# Mutating a nanobody against a Parabacteroides RelE/ParE family toxin

The target was a Parabacteroides toxin of the RelE/ParE family, part of a type II toxin-antitoxin system. The site comprised a largely hydrophobic helix face and a neighbouring strand with its loops.

Target sequence: MAKIIEWTPTAQHNIEQITFFYQPLSSLYTAKLIRLLKASIDLLETNPQLGFVEPLLESCQVCFRSLVVGYYKIVYWIDRDIIYIAHIFDCRQSPDKLKEIAN

Starting nanobody: EVQLVESGGGLVQPGGSLRLSCAASGFTGIILFAAWFRQAPGKEREFVAESLIGEPPEYGASVVGRFTMSRDDSKNTVYLQMNSLRAEDTAVYYCAAVLVGSRPGGFEYWGQGTLVTVSS

Predicted complex (target, then binder):
């Protein structure tokens, strides 16, 4: 049975920041990147365990998973029939920044 | 270790048909996005078709109505059915893909190309 995708405010902000950064450089590239990220997230509706259990967040109360698309990690967790998109993390950033997501 | 391999190119008469295949190997996951491009000698690379998973394919103006792109995700393969071929379709056809999965990968991958020649 397909899961429901819920975007957290942080994940929505991450998308807006990507758009803000890249739109002036190339609106075509930005549109394509956003389509790819959203399509990856939609795959989770029928493939909730497509991402791996995130080892950098294993100490958290919530079991986070990460799905990789290009240079981005989509960090999410599953609660019954809902998948919460927690963060869209640029993998070119420090791993310490990823650990801040759990707070 | 990720590889995209095109096949199905060859010599065909005008008005004929060919089916190209692009198979992805060496990864765990799903082809999120795939596209076909072509390049004739001395010309710039031309967009032919693209497929984002879950959406209908989109086509370049020069091929719309004649070419059909399809997917078989269980085989990690995309196809390009080319009908009503013309001499101007002669080119090397390239497959490109963006992958999604549990392993980190590059942003996009390209095949080495397959030659299509349309000639009497």
């Amino acid at each position: 049975m397909a899961k429901i995708i819920e975007w957290t405010p942080t994940a929505q902000h991450n998308i807006e920041q990507i758009t803000f950064f890249y739109q002036p450089l190339s609106s075509l590239y930005t549109a394509k990147l956003i389509r790819l990220l959203k399509a990856s997230i939609d795959l989770l509706e029928t493939n909730p365990q497509l991402g791996f259990v995130e080892p950098l967040l294993e100490s958290c109360q919530v079991c986070f998973r990460s799905l990789v698309v290009g240079y981005y990690k989509i960090v999410y967790w599953i609660d019954r029939d809902i998948i919460y998109i927690a963060h869209i993390f640029d993998c070119r950033q420090s791993p310490d920044k990823l650990k801040e997501i759990a707070n | 270790e990720v590889q995209l391999v095109e096949s199905g190119g060859g010599l065909v008469q005008p008005g004929g048909s060919l089916r190209l295949s692009c198979a992805a190997s060496g990864f765990t996951g799903i082809i999120l996005f795939a596209a076909w491009f072509r390049q004739a000698p001395g010309k710039e690379r031309e967009f032919v078709a693209e497929s984002l998973i879950g959406e209908p394919p989109e086509y370049g103006a020069s091929v719309v109505g004649r070419f059909t792109m399809s997917r078989d995700d269980s085989k990690n393969t995309v196809y390009l059915q080319m009908n009503s071929l013309r001499a101007e379709d002669t080119a090397v056809y390239y497959c490109a893909a963006v992958l999604v999965g549990s392993r980190p990968g590059g942003f996009e991958y390209w095949g080495q190309g397959t030659l299509v020649t349309v000639s009497s």

Numbering is sequential along each chain. Initially, the binder's CDR1 and CDR2 lay mainly against the target helix spanning K32 to L43, and CDR3 ran along target L67 to Y71. All structures and effects were computed, not measured. Each round mutated the incumbent, the best design so far, and was compared with it.

Round 1. G106D replaced a CDR3 glycine that grazed target G70. Per the model, binding moved neither up nor down, and the incumbent stayed. D106 brushed target G70 and Y71. Binder V98 and F107 gained contact with target L36, while I30 left target L43 and F107 left target G70, changes that may have cancelled out.

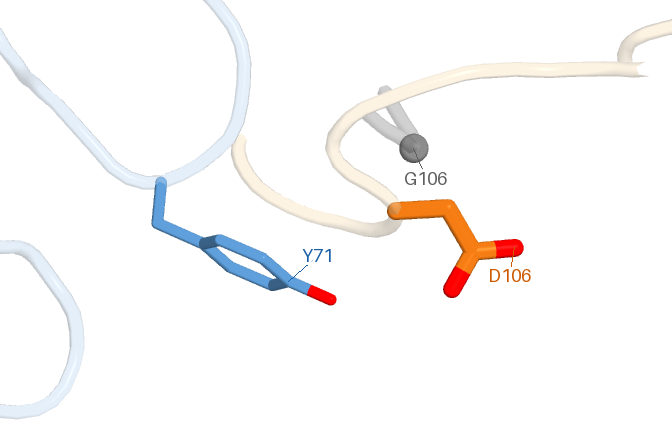
G106D beside target Y71, with the old side chain gray, the new one orange and target residues blue. Here and below, any dashes link polar atoms that lie close in one sampled model; a bond that most other predictions lack is treated as absent in the text.

Round 2. I30W/R103L/G106S changed a CDR1 isoleucine resting on target L43 and L50, and two CDR3 residues skimming target V68 and G70. Predicted binding was a tie, so nothing was kept. W30 lay on target N47 and L50, L103 met target V68, and S106 formed a backbone hydrogen bond with target G70. Loss of the salt bridge from binder E50 to target K32 possibly offset these gains.

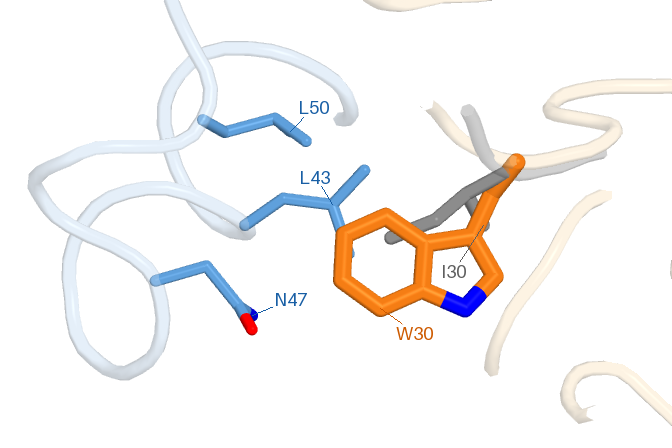
I30W with target L43, N47 and L50.

Round 3. G101M/S102T/G106D altered three CDR3 residues: G101 was backbone-bonded to target V68, S102 lay against target F52, and G106 grazed target G70. The variant gained predicted affinity and became the incumbent. Those contacts persisted and D106 also brushed target Y71, while binder I30 and V100 loosened from target L50 and V69, respectively. The contacts did not explain the gain. Methionine may have steadied a backbone that glycine left flexible, but its effect was not isolated.

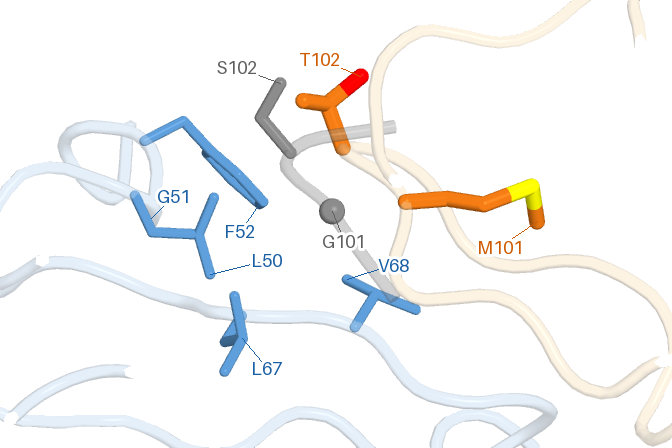
G101M/S102T with target L50, F52, L67 and V68.

Round 4. G105W replaced a CDR3 glycine whose backbone hydrogen-bonded to target G70. Modelled binding moved sharply downward, and the mutation was dropped. No reliable complex emerged. A loop running this close to the target probably had little room for a side chain, least of all an indole.

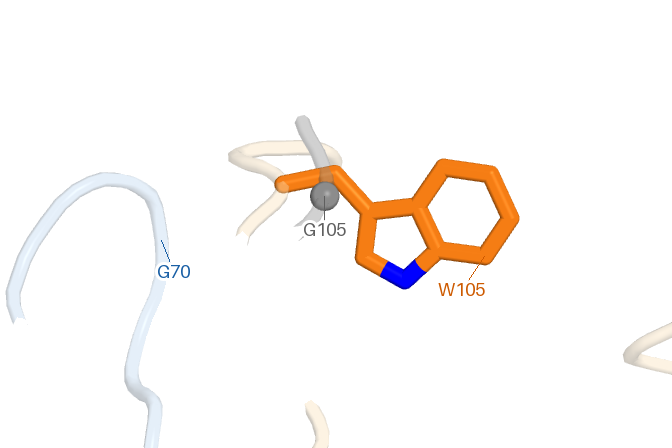
G105W beside target G70.

Round 5. L32A/R103S/F107K changed the CDR1 leucine on target L36, A39 and S40, the arginine skimming target V68, and the CDR3 phenylalanine on target Y29, L33 and Y71. The predicted advantage went to the incumbent. A32 scarcely reached target L36 and S40, S103 grazed target F52 and V68, and K107 kept only target Y71. Binder E58 replaced E50 in pairing with target R35. Reduced hydrophobic cover of the helix was a likely cause, though no single mutation could be blamed.

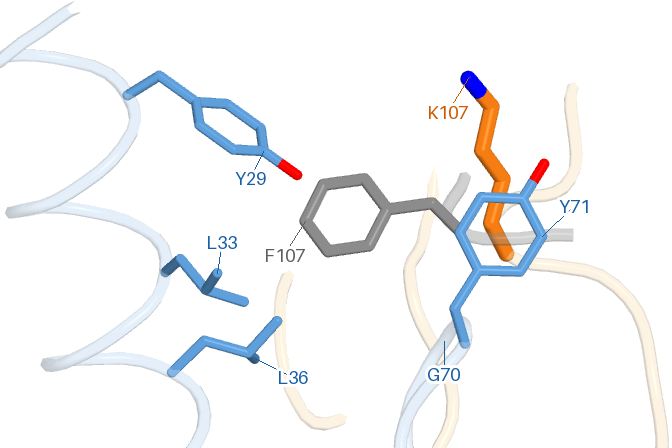
F107K with target Y29, L33, L36, G70 and Y71.

Round 6. L52I/E55Y/L99D changed the CDR2 leucine on target R35 and A39, the glutamate paired with target R35, and a CDR3 leucine lightly touching target V68 to G70. The variant lost much of its predicted affinity and was discarded. It could not be placed with confidence. Removing a salt bridge, putting a charge beside two target valines, or reshaping position 52 could each have contributed.

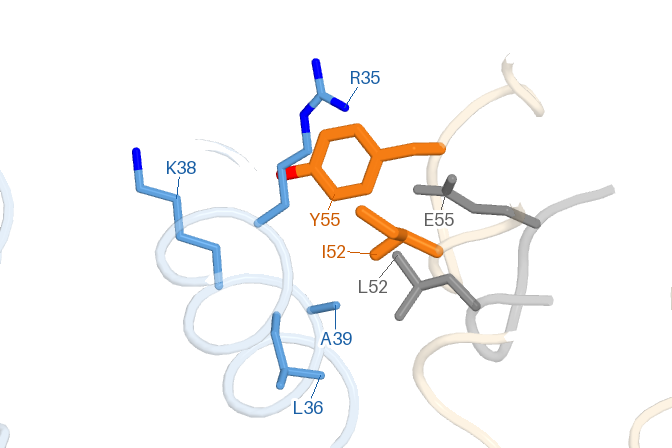
L52I/E55Y with target R35, L36, K38 and A39.

Round 7. L52Y/T102F put aromatic rings at binder positions that contacted target R35 and A39, and target F52, respectively. Per the model, binding fell steeply, and the incumbent remained. The binding mode was left uncertain. One or both rings may have been too large for the space available.

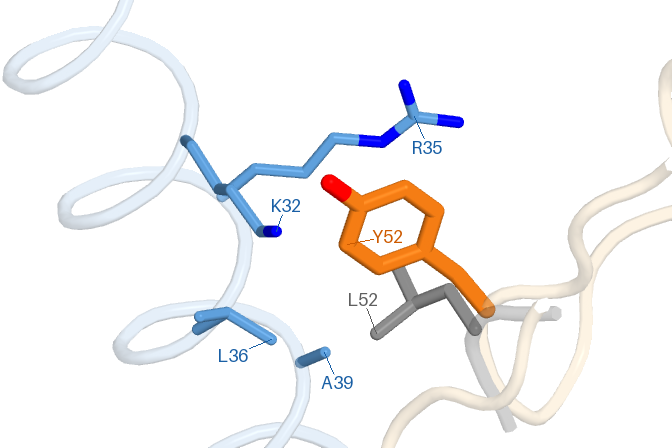
L52Y with target K32, R35, L36 and A39.

Round 8. I53T changed a CDR2 isoleucine that rested on target L43. The predicted advantage went to the variant, which became the incumbent. T53 still met target L43, and elsewhere target K32 gained a contact from binder F107 and a salt bridge from binder E108. The smaller, still branched threonine perhaps let the nanobody settle more favorably along the helix.

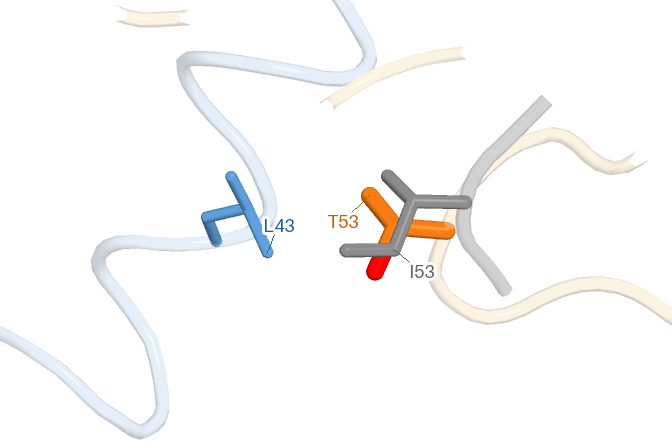
I53T beside target L43.

Round 9. P104N/F107M replaced the CDR3 proline on target C91 and the phenylalanine then touching target Y29, K32, L33 and L36. The variant kept its predicted affinity but was not adopted. N104 retained target C91, and M107 shifted to target G70 and Y71. Binder G105 lost its hydrogen bond and E108 its salt bridge, suggesting that other contacts could compensate for both.

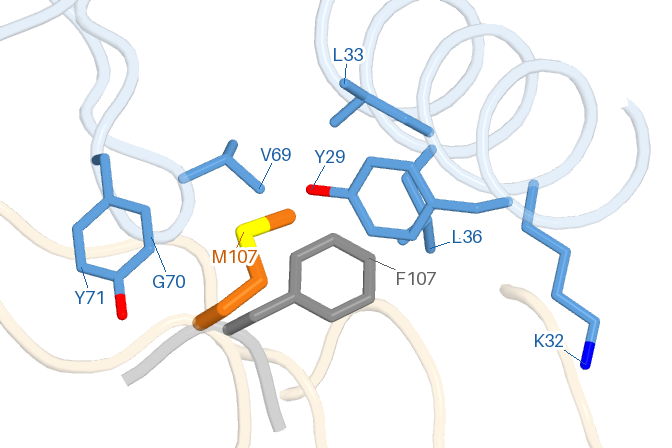
F107M with target Y29, K32, L33, L36, G70 and Y71.

Round 10. P104G removed the proline ring that lay against target C91. Computed binding moved downward, and proline was retained. G104 merely grazed target V68, binder G105 lost its bond to target G70, and binder F107 left target K32 and picked up G70 and Y71. Since the asparagine variant had lost the same bond without penalty, the missing C91 contact or added flexibility seemed the likelier cause.

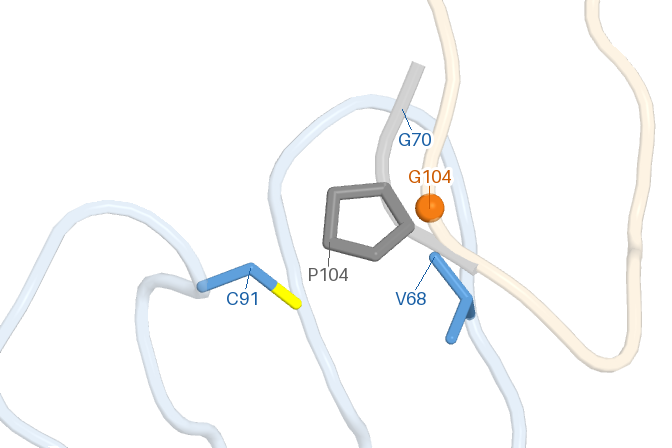
P104G with target V68, G70 and C91.

Round 11. I30G/M101G removed the isoleucine then lightly touching target L43 and L50, and the methionine backbone-bonded to target V68. The predicted advantage lay heavily with the incumbent. The variant had no dependable placement. Glycine at 101 had been workable in the starting design, so the likely cause was I30G or the combined loosening of two loops.

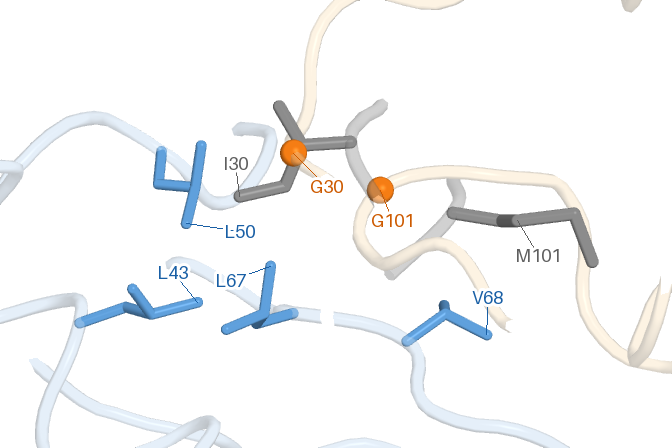
I30G/M101G with target L43, L50, L67 and V68.

Round 12. L32Y/T102V/F107M changed the leucine on target L36, A39, S40 and V69, the threonine on target F52, and the phenylalanine along the target helix. The variant suffered a large loss of predicted affinity and was set aside. No trustworthy complex was obtained. F107M had been tolerated in round 9, and valine resembles threonine in shape, so suspicion fell on the bulky tyrosine.

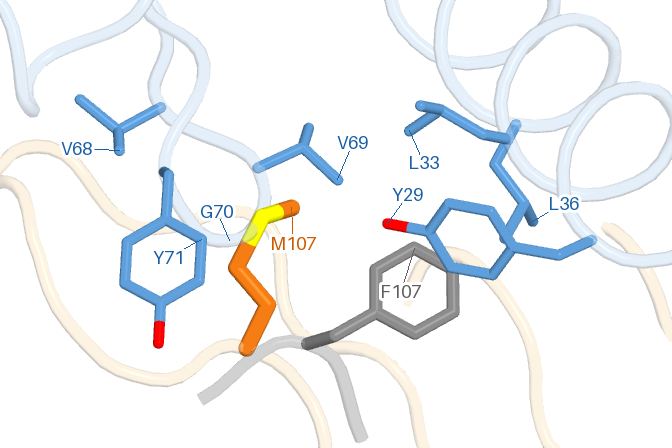
F107M, superimposed on the incumbent's pose, with target Y29, L33, L36, V69 and Y71.

Round 13. L32F alone changed the CDR1 leucine seated among target L36, A39, S40 and V69. Per the model, binding dropped sharply, and leucine stayed. The interface could not be reliably modelled. With the alanine and tyrosine variants, this suggested a snug hollow that leucine filled and a rigid ring overfilled.

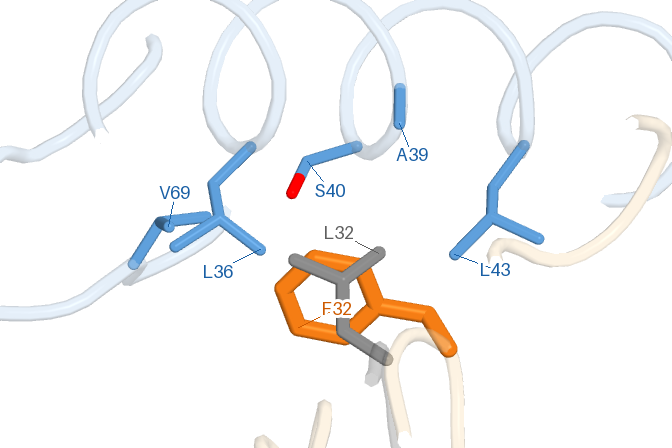
L32F with target L36, A39, S40, L43 and V69.

Round 14. T53L/P104L/G105N changed the binder residues contacting target L43, C91 and G70, respectively. The prediction strongly favored the incumbent. The variant found no convincing position on the target. Added bulk at 53 and 105 would fit the earlier rounds as an explanation, but the three effects could not be separated.

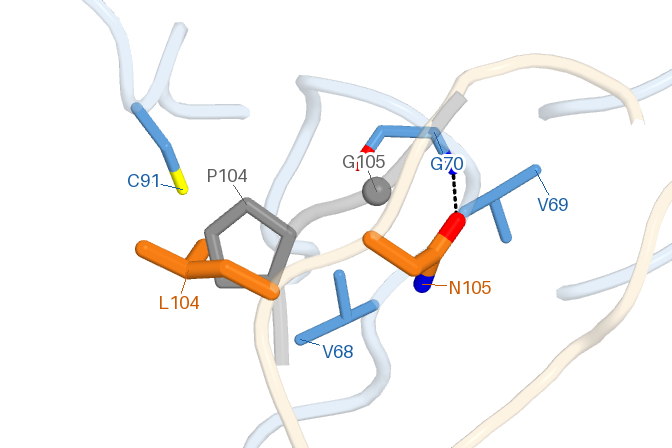
P104L/G105N with target V68, V69, G70 and C91.

Round 15. T102S/F107L restored serine against target F52 and replaced the phenylalanine on target Y29, K32, L33 and L36. The variant gained predicted affinity and became the incumbent. S102 kept target F52, L107 settled on target L36 alone, and binder E108 now also lay against target K32. Smaller side chains may have allowed a closer fit, though neither mutation could be credited separately.

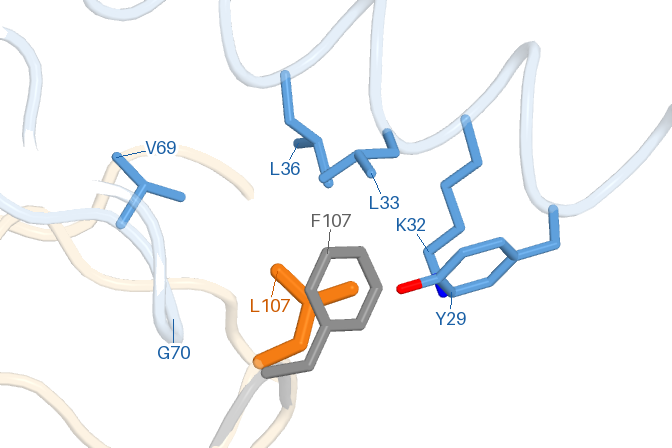
F107L with target Y29, K32, L33, L36, V69 and G70.

Round 16. V98L/V100P/S102P changed CDR3 residues resting on target L36, L67 and F52, respectively. Modelled binding moved far downward, and the mutations were dropped. No credible complex resulted. Prolines restrict the backbone and lack an amide hydrogen, so two flanking binder M101 could have disrupted its pairing with the target strand; L98 may also have crowded the helix.

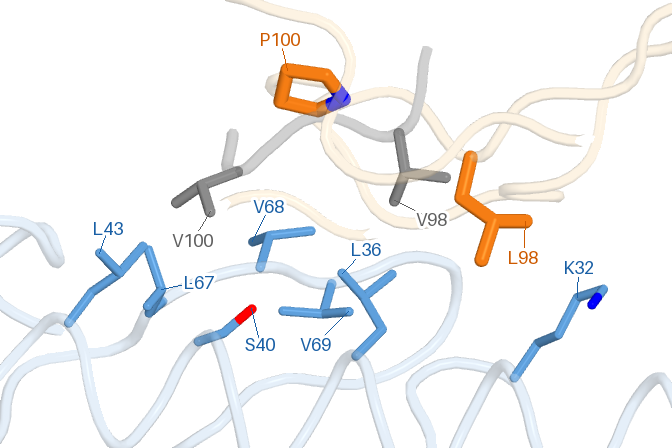
V98L/V100P with target L36, L67, V68 and V69.

Round 17. G105D replaced the CDR3 glycine backbone-bonded to target G70. The predicted advantage went to the incumbent. The bond survived, and binder L107 gained contacts with target V69 and G70, so the contacts did not explain the loss. As with tryptophan, though less severely, a side chain may have strained a turn suited to glycine.

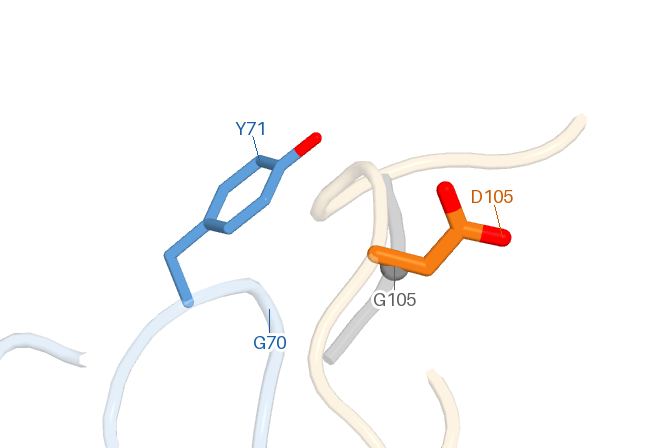
G105D with target G70 and Y71.

The best design came from round 15 and carried I53T/G101M/G106D/F107L. Its interface was modelled with confidence, and its predicted binding was far better than that of the start.

Final nanobody: EVQLVESGGGLVQPGGSLRLSCAASGFTGIILFAAWFRQAPGKEREFVAESLTGEPPEYGASVVGRFTMSRDDSKNTVYLQMNSLRAEDTAVYYCAAVLVMSRPGDLEYWGQGTLVTVSS

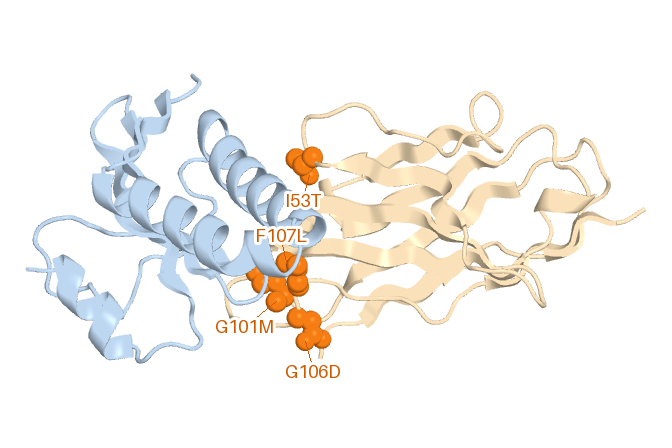
The final complex, with the target pale blue, the binder pale orange and side chains that differ from the start as orange spheres.

On the target helix, the predictions favored compact, mostly aliphatic side chains. Binder L32 sat among target L36, A39, S40 and V69, with binder F33, V98 and L107 also covering L36 and binder L52 on target R35 and A39. Threonine was preferred to isoleucine at binder position 53, against target L43, beside I30. Acidic residues met the helix's charges: binder E50 and E55 paired with target R35, and E108 with target K32.

Along the target strand and loops, the predictions favored CDR3 backbone bonds from M101 to target V68 and from G105 to target G70, with V100 on target L67, a small residue at 102 against target F52, and a side chain at 104 reaching target C91. The clearest changes to avoid were an aromatic ring at binder position 32, glycine at 104, and replacement of glycine at 105. Rings at 52 and 102, prolines flanking 101 and glycine at 30 also fared poorly in the model, but were seen only in combinations.